# Fitting an antibody to a DUF4440 protein

The site on this DUF4440 domain-containing protein from Actinomycetes mixes nonpolar helical surface with acidic and basic side chains. An antibody Fv has to cover the greasy parts without burying a charge that lacks a partner.

Target: MPEHNPAVEAAMELELALLTPKIRSSPERVGALLHPDFHEFGASGRHWSRAAIIASLAATTGQGPRPVAVSVMRGAQLAPDLVHLTYDTEYDGSRAHRSSLWRRIDGRWLLYFHQATPFSERAV

Starting Fv: VH: QVQLVQSGAEVKKPGSSVKVSCKASGGTSTFYEIHWVRQAPGQGLEYLGYILPGYDYDNYNEKFKGRVTITADKSTSTAYMELSSLRSEDTAVYYCARSEREDNGKAFDYWGQGTMVTVSS VL: DVVMTQSPLSLPVTLGQPASISCRSSQSLLSSNGVSGLYWFQQRPGQSPRRLIYKISNRDSGVPDRFSGSGSGTDFTLKISRVEAEDVGVYYCMQRIGLQFTFGQGTKLEIK

Structure prediction before any mutation:
Amino acid sequence: MPEHNPAVEAAMELELALLTPKIRSSPERVGALLHPDFHEFGASGRHWSRAAIIASLAATTGQGPRPVAVSVMRGAQLAPDLVHLTYDTEYDGSRAHRSSLWRRIDGRWLLYFHQATPFSERAV
Amino acid sequence: QVQLVQSGAEVKKPGSSVKVSCKASGGTSTFYEIHWVRQAPGQGLEYLGYILPGYDYDNYNEKFKGRVTITADKSTSTAYMELSSLRSEDTAVYYCARSEREDNGKAFDYWGQGTMVTVSS
Amino acid sequence: DVVMTQSPLSLPVTLGQPASISCRSSQSLLSSNGVSGLYWFQQRPGQSPRRLIYKISNRDSGVPDRFSGSGSGTDFTLKISRVEAEDVGVYYCMQRIGLQFTFGQGTKLEIK
Repeated sequence: MPEHNPAVEAAMELELALLTPKIRSSPERVGALLHPDFHEFGASGRHWSRAAIIASLAATTGQGPRPVAVSVMRGAQLAPDLVHLTYDTEYDGSRAHRSSLWRRIDGRWLLYFHQATPFSERAV
Repeated sequence: QVQLVQSGAEVKKPGSSVKVSCKASGGTSTFYEIHWVRQAPGQGLEYLGYILPGYDYDNYNEKFKGRVTITADKSTSTAYMELSSLRSEDTAVYYCARSEREDNGKAFDYWGQGTMVTVSS
Repeated sequence: DVVMTQSPLSLPVTLGQPASISCRSSQSLLSSNGVSGLYWFQQRPGQSPRRLIYKISNRDSGVPDRFSGSGSGTDFTLKISRVEAEDVGVYYCMQRIGLQFTFGQGTKLEIK
């Protein structure tokens, strides 16, 4: 385990900010955190471009009944300008494993890639 | 290396608002946080909220949500905290603090000198 | 809401002797959502606060090595291996879980 990594800590803070309704509902604020070449594989399996995900988040009315729950967040700095984060989310009974790649461009950390993989705990 | 200079003391009436400034000089980090903390006379520290300049992201202690607004002007290296609907209980010294991390792993914490805000009728 | 409880609230210490300050949280850092920390601050008489320790045990630049932090879960400790006259002041712990920050009530360290 790395003892302290400022790049990983910065990426983790920004990832959590992206999960907040305040950020997600604002195209300007979301865009400030996304790399120009950002893209994502969403939990539904859909491939989202940067423009499409910004528009989709802006079109979402209100916030659900509770915030997205985050757990098991881990990070590693893979290169001076590259951080990889993994974590789990839960929202409205839906769970997903998530992976994010953050890149440093001109001193700013920007989300380059995100992937969600839905899962269930166990067949019961 | 970073110095934070806050605006001067203020005396305010209940129901009014106060806006305290915090100007930074120095600093080379492109990722930093500006935090606001207050201390009533003879009391401990109380957290108000923070801002990430450049990402236009601010967050607040739930106790103060709705009364506190934190903003920043990157062109002047100045952060602001505005507290509205003032009550006598808001009499306190208000501090700004800047947290930075350098690429070499060193972490730094800088505090302003404090701004006394007195709320009295 | 998270409550941070420090003990003792008043700590008289003889110069050159060790000092230990406890901080207990109502919410465990082990149950955190990945972004969490426990911090220690010093406020000397008449001065602004100063961070000593971040992320439980890491000293800020320029903080003497006689200060050390430890702990996990809900229980955390700041130790001063050998108290000096300049250490007089009030010490605060602060917990961060996600985007929420909470201070303890403070511990006043005095020289007997």

All structures and outcomes here are computational predictions, untested by experiment. Binder residues are marked heavy or light and numbered sequentially along each chain. Each trial modifies the template, the best design so far.

## Trial 1

What does heavy L52W + light L99V do to predicted affinity?

Result: It falls sharply, and the template stays. Heavy L52 grazes target E13 and L14, and light L99 grazes target T20. The variant cannot be placed reliably. Tryptophan may be too bulky, but either change could be responsible.

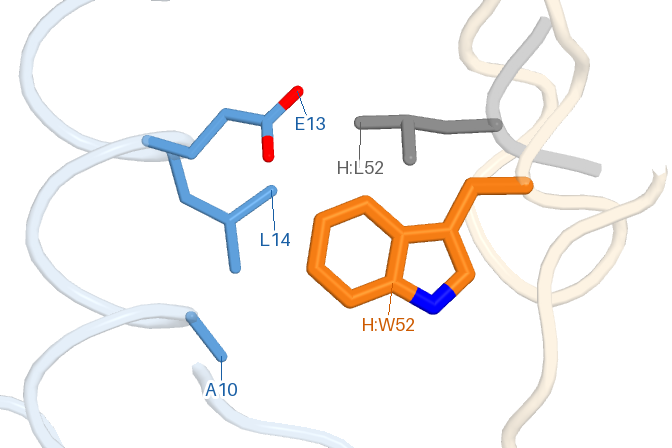
Heavy L52W near target A10, E13 and L14, with the old side chain gray, the new one orange and target residues blue. Each close-up shows one of several predicted models, with close polar atoms joined by dashes; the text goes by what most predictions agree on, which may be fewer bonds.

## Trial 2

Is predicted binding lost with heavy Y57F?

Result: No, it improves greatly, and this becomes the template. The ring still rests on target A17 and I23 and adds T20. Elsewhere, light V35 gains target E13 and light Y54 leaves target H4. Dropping the hydroxyl probably suits the ring's largely nonpolar surroundings.

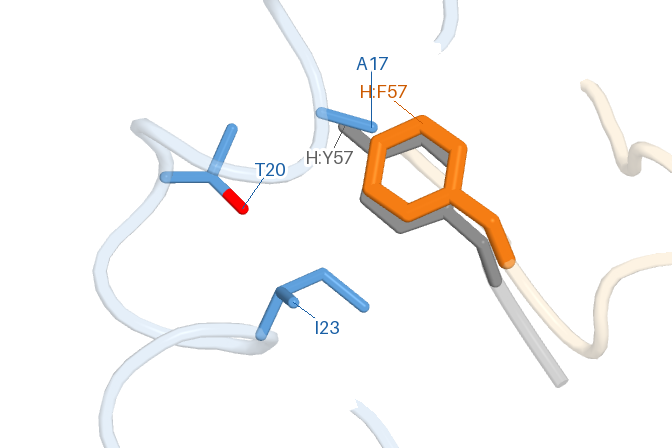
Heavy Y57F beside target A17, T20 and I23.

## Trial 3

Does light R96Y + light L99V sacrifice modelled binding strength?

Result: Yes, severely, so neither is kept. In the template, light R96 forms a salt bridge with target E13, and light L99 lies against target L16. No dependable pose emerges, perhaps because target E13 loses its countercharge.

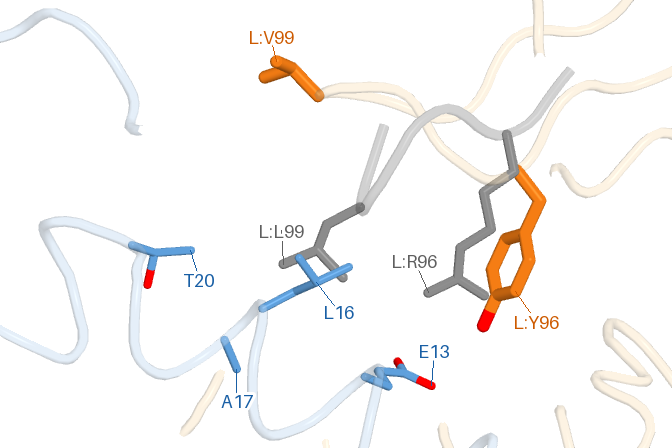
Light R96Y + light L99V, overlaid on the earlier pose, with target E13, L16, A17 and T20.

## Trial 4

Is heavy Y50R + light R96Y expected to bind worse than the template?

Result: Yes, far worse, and the template stands. Both original residues engage target E13, heavy Y50 by a hydrogen bond and packing, light R96 by charge. The new arginine apparently cannot replace the old, though the pose is too uncertain to show why.

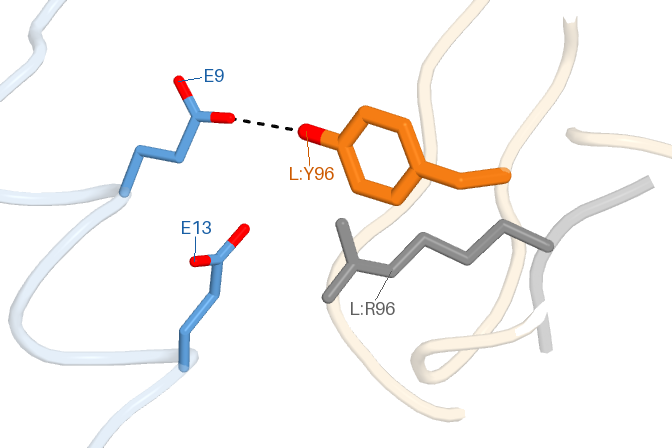
Light R96Y near target E9 and E13.

## Trial 5

How does heavy T30L affect computed affinity?

Result: It drops steeply, so threonine stays. Threonine only brushes target G107, and leucine brushes target D106 and G107. Heavy F31 loses its packing against target E13, and heavy D58 its backbone hydrogen bond to target K22. The binder may shift, but the local contacts do not explain so large a loss.

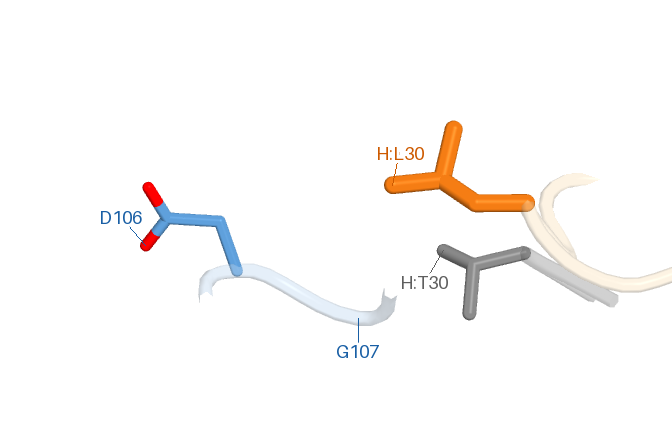
Heavy T30L near target D106 and G107, with the old binder overlaid on the new pose.

## Trial 6

Is modelled binding lost with heavy F31Y?

Result: Yes, it declines, and the change is dropped. Phenylalanine sits against target A10, E13 and L14. Tyrosine keeps target A10 and L14 and hydrogen-bonds to E13. That bond may not repay the cost of stripping water from the hydroxyl.

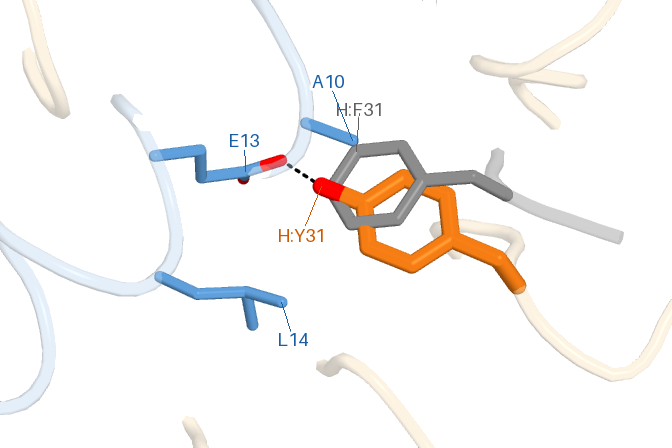
Heavy F31Y with target A10, E13 and L14.

## Trial 7

Does heavy N104S + light V35L cost predicted binding strength?

Result: No, strength improves, and both enter the template. Heavy position 104 makes no lasting target contact either way. Light L35 covers target M12, E13 and L16, as valine does. Leucine may fill the space better, but the two effects are not separated.

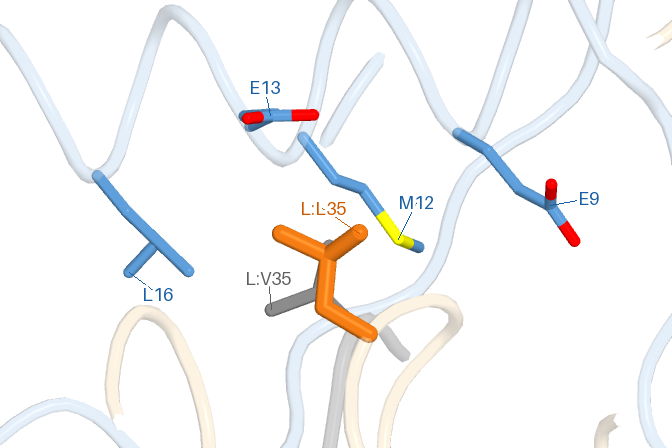
Light V35L among target E9, M12, E13 and L16.

## Trial 8

Is heavy Y50R + light G98P a poorer predicted binder than the template?

Result: Yes, much poorer, and it is discarded. The tyrosine that bonds to target E13 is gone, and proline stiffens a loop that skims target L16. Without a trustworthy pose, either could be the cause.

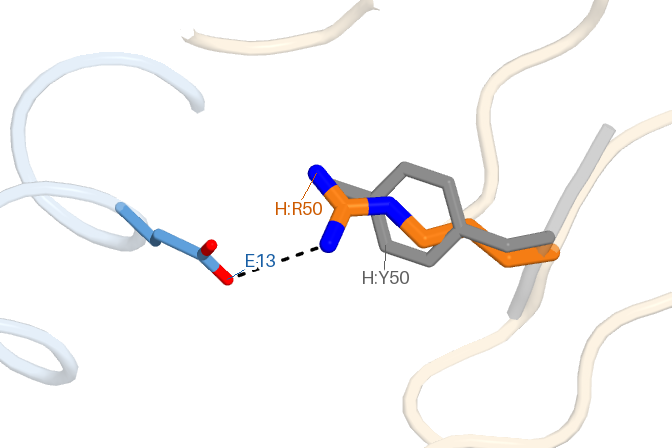
Heavy Y50R beside target E13.

## Trial 9

What happens to modelled affinity with light K55R + light G98W?

Result: It falls, and the template stays. Arginine hydrogen-bonds to target H4 but lacks lysine's salt bridge to target E9. Tryptophan reaches target L16 and M73, while light L35 loses target L16 and heavy R101 loses target P6. The new contacts seem not to offset those lost.

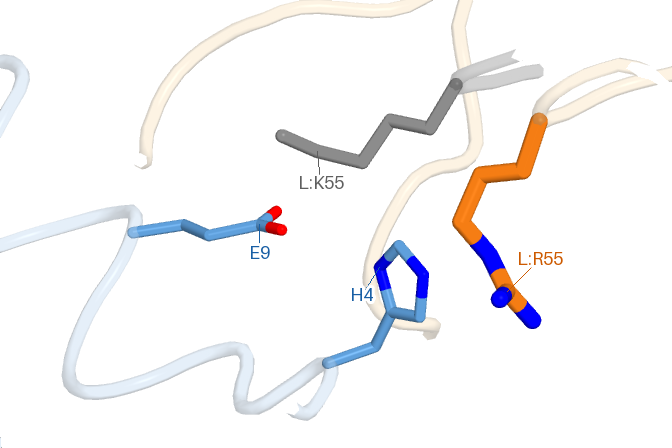
Light K55R with target H4 and E9.

## Trial 10

Is computed binding lost with heavy R101L + heavy F108R?

Result: No, it is roughly preserved, though the template is unchanged. Heavy R101 contacts target H4 and P6 and pairs with E9, whereas leucine only skims target P6, E9 and E13. Heavy position 108 has no stable target contact before or after. The contacts of heavy R101 may therefore be dispensable.

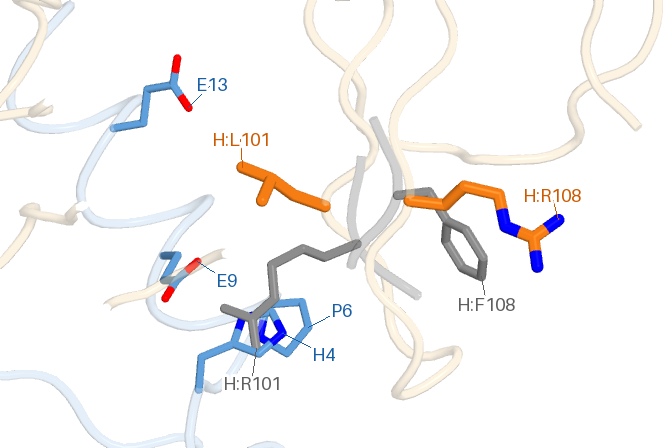
Heavy R101L + heavy F108R with target H4, P6, E9 and E13.

## Trial 11

Does heavy L52N + light R96Y sacrifice predicted strength?

Result: Yes, it does, and neither is retained. Asparagine loosens leucine's packing against target E13, and tyrosine gives up the salt bridge there, merely grazing target E9. Heavy R101 also leaves target P6. A weaker hold on target E13 is a plausible cause.

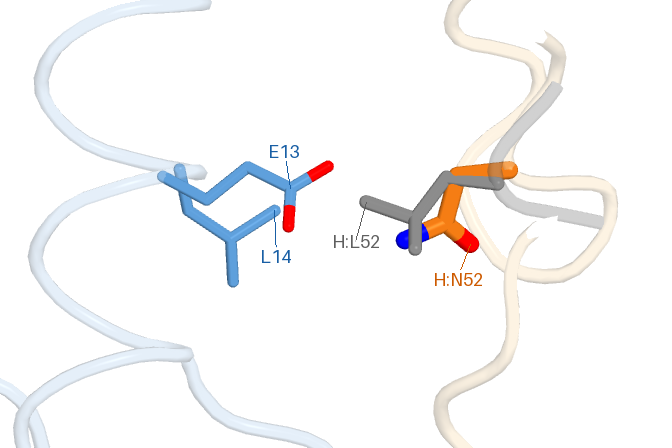
Heavy L52N near target E13 and L14.

## Trial 12

Is heavy Y50R + heavy F57V modelled to bind worse than the template?

Result: Yes, by a wide margin, so the template holds. Arginine trades tyrosine's hydrogen bond and packing for a salt bridge to target E13. Valine keeps target A17 and gains L33 but loses T20 and I23. Heavy F31 also loses target E13, and heavy R101 target P6. Charge pairing apparently cannot make up for the missing rings.

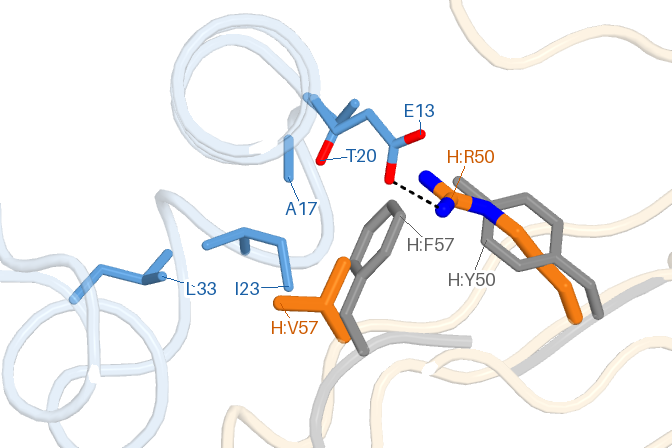
Heavy Y50R + heavy F57V with target E13, A17, T20, I23 and L33.

## Trial 13

What does heavy F31Y + heavy D103Y do to expected affinity?

Result: It reduces it, and both are dropped. Heavy Y31 again hydrogen-bonds to target E13, now losing target L14. Heavy Y103 forfeits aspartate's salt bridge to target R104, and heavy R101 slips off target P6. Since heavy F31Y is unfavorable alone, the second change's share is unclear.

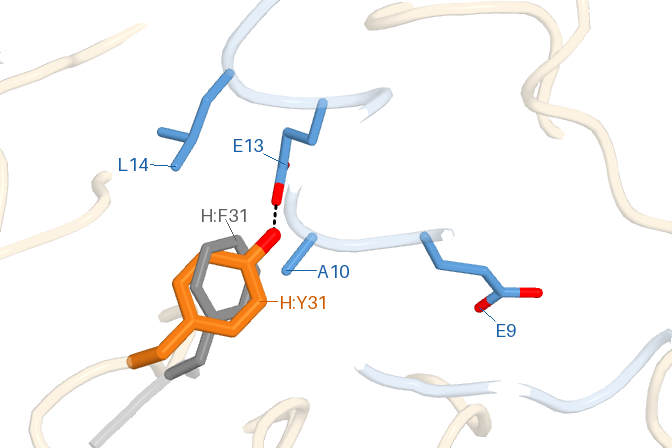
Heavy F31Y among target E9, A10, E13 and L14.

## Trial 14

Is predicted binding lost with heavy G54E + heavy R101L?

Result: No, it is gained, giving a new template. Glutamate keeps glycine's backbone hydrogen bond to target R108 and adds a salt bridge. Leucine exchanges arginine's contacts with target H4, P6 and E9 for packing against A10, E13 and L14.

Heavy F31 moves from target A10 and E13 to G107 and R108. Heavy D56 gains a backbone hydrogen bond to target R29, while heavy T30 loses its bond to target G107. Trial 10 hints that glutamate matters, but leucine sits differently here, so the credit belongs to the pair.

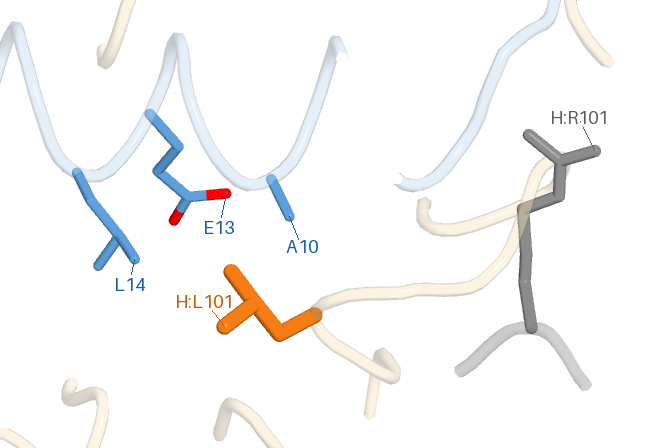
Heavy R101L with target A10, E13 and L14, the old binder overlaid on the new pose.

## Trial 15

Does heavy D58E give up computed binding strength?

Result: No, strength is about the same, and aspartate stays. Both acids lie against target K22 and pair with its charge. Glutamate also bridges to target R29, perhaps adding little because heavy D56 already does so.

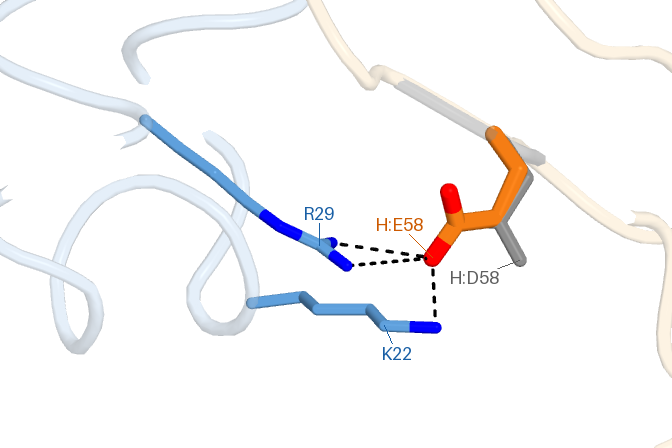
Heavy D58E with target K22 and R29.

## What this target wants

The overall best comes from trial 14 and is predicted to bind far better than the start. It carries heavy G54E + Y57F + R101L + N104S and light V35L.

Final Fv: VH: QVQLVQSGAEVKKPGSSVKVSCKASGGTSTFYEIHWVRQAPGQGLEYLGYILPEYDFDNYNEKFKGRVTITADKSTSTAYMELSSLRSEDTAVYYCARSELEDSGKAFDYWGQGTMVTVSS VL: DVVMTQSPLSLPVTLGQPASISCRSSQSLLSSNGLSGLYWFQQRPGQSPRRLIYKISNRDSGVPDRFSGSGSGTDFTLKISRVEAEDVGVYYCMQRIGLQFTFGQGTKLEIK

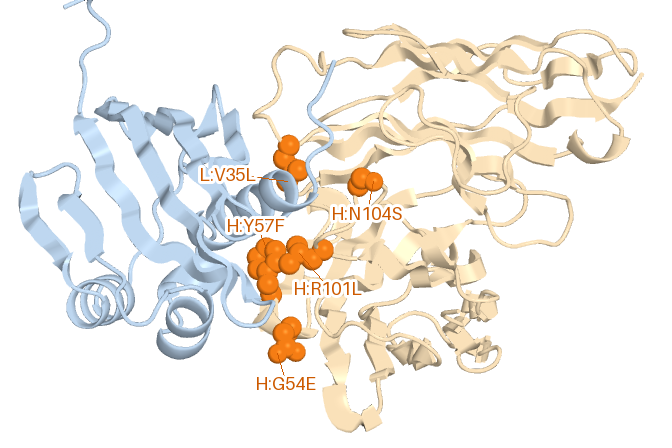
The final complex, with the target pale blue, the binder pale orange and side chains that differ from the start as orange spheres.

The predictions favor nonpolar side chains over the target's helices: heavy F57 on target A17, I23 and neighboring T20, heavy L101 on target A10 and L14, and light L35 and L99 on target L16. Heavy Y55, never varied, covers target L14 and L33 and hydrogen-bonds to the backbone of target W109.

They also favor keeping partners for the target's charges. Heavy Y50 and light R96 hold target E13, and light K55 pairs with target E9, although these were only replaced alongside other changes. The acids heavy E54, D56, D58 and E102 meet target R108, R29, K22 and R104, respectively.

For predicted affinity, prefer phenylalanine to tyrosine at heavy 31 and 57, and avoid leucine at heavy 30. Be wary of replacing heavy Y50, heavy L52 or light R96, and do not assume that an extra polar contact brings a gain.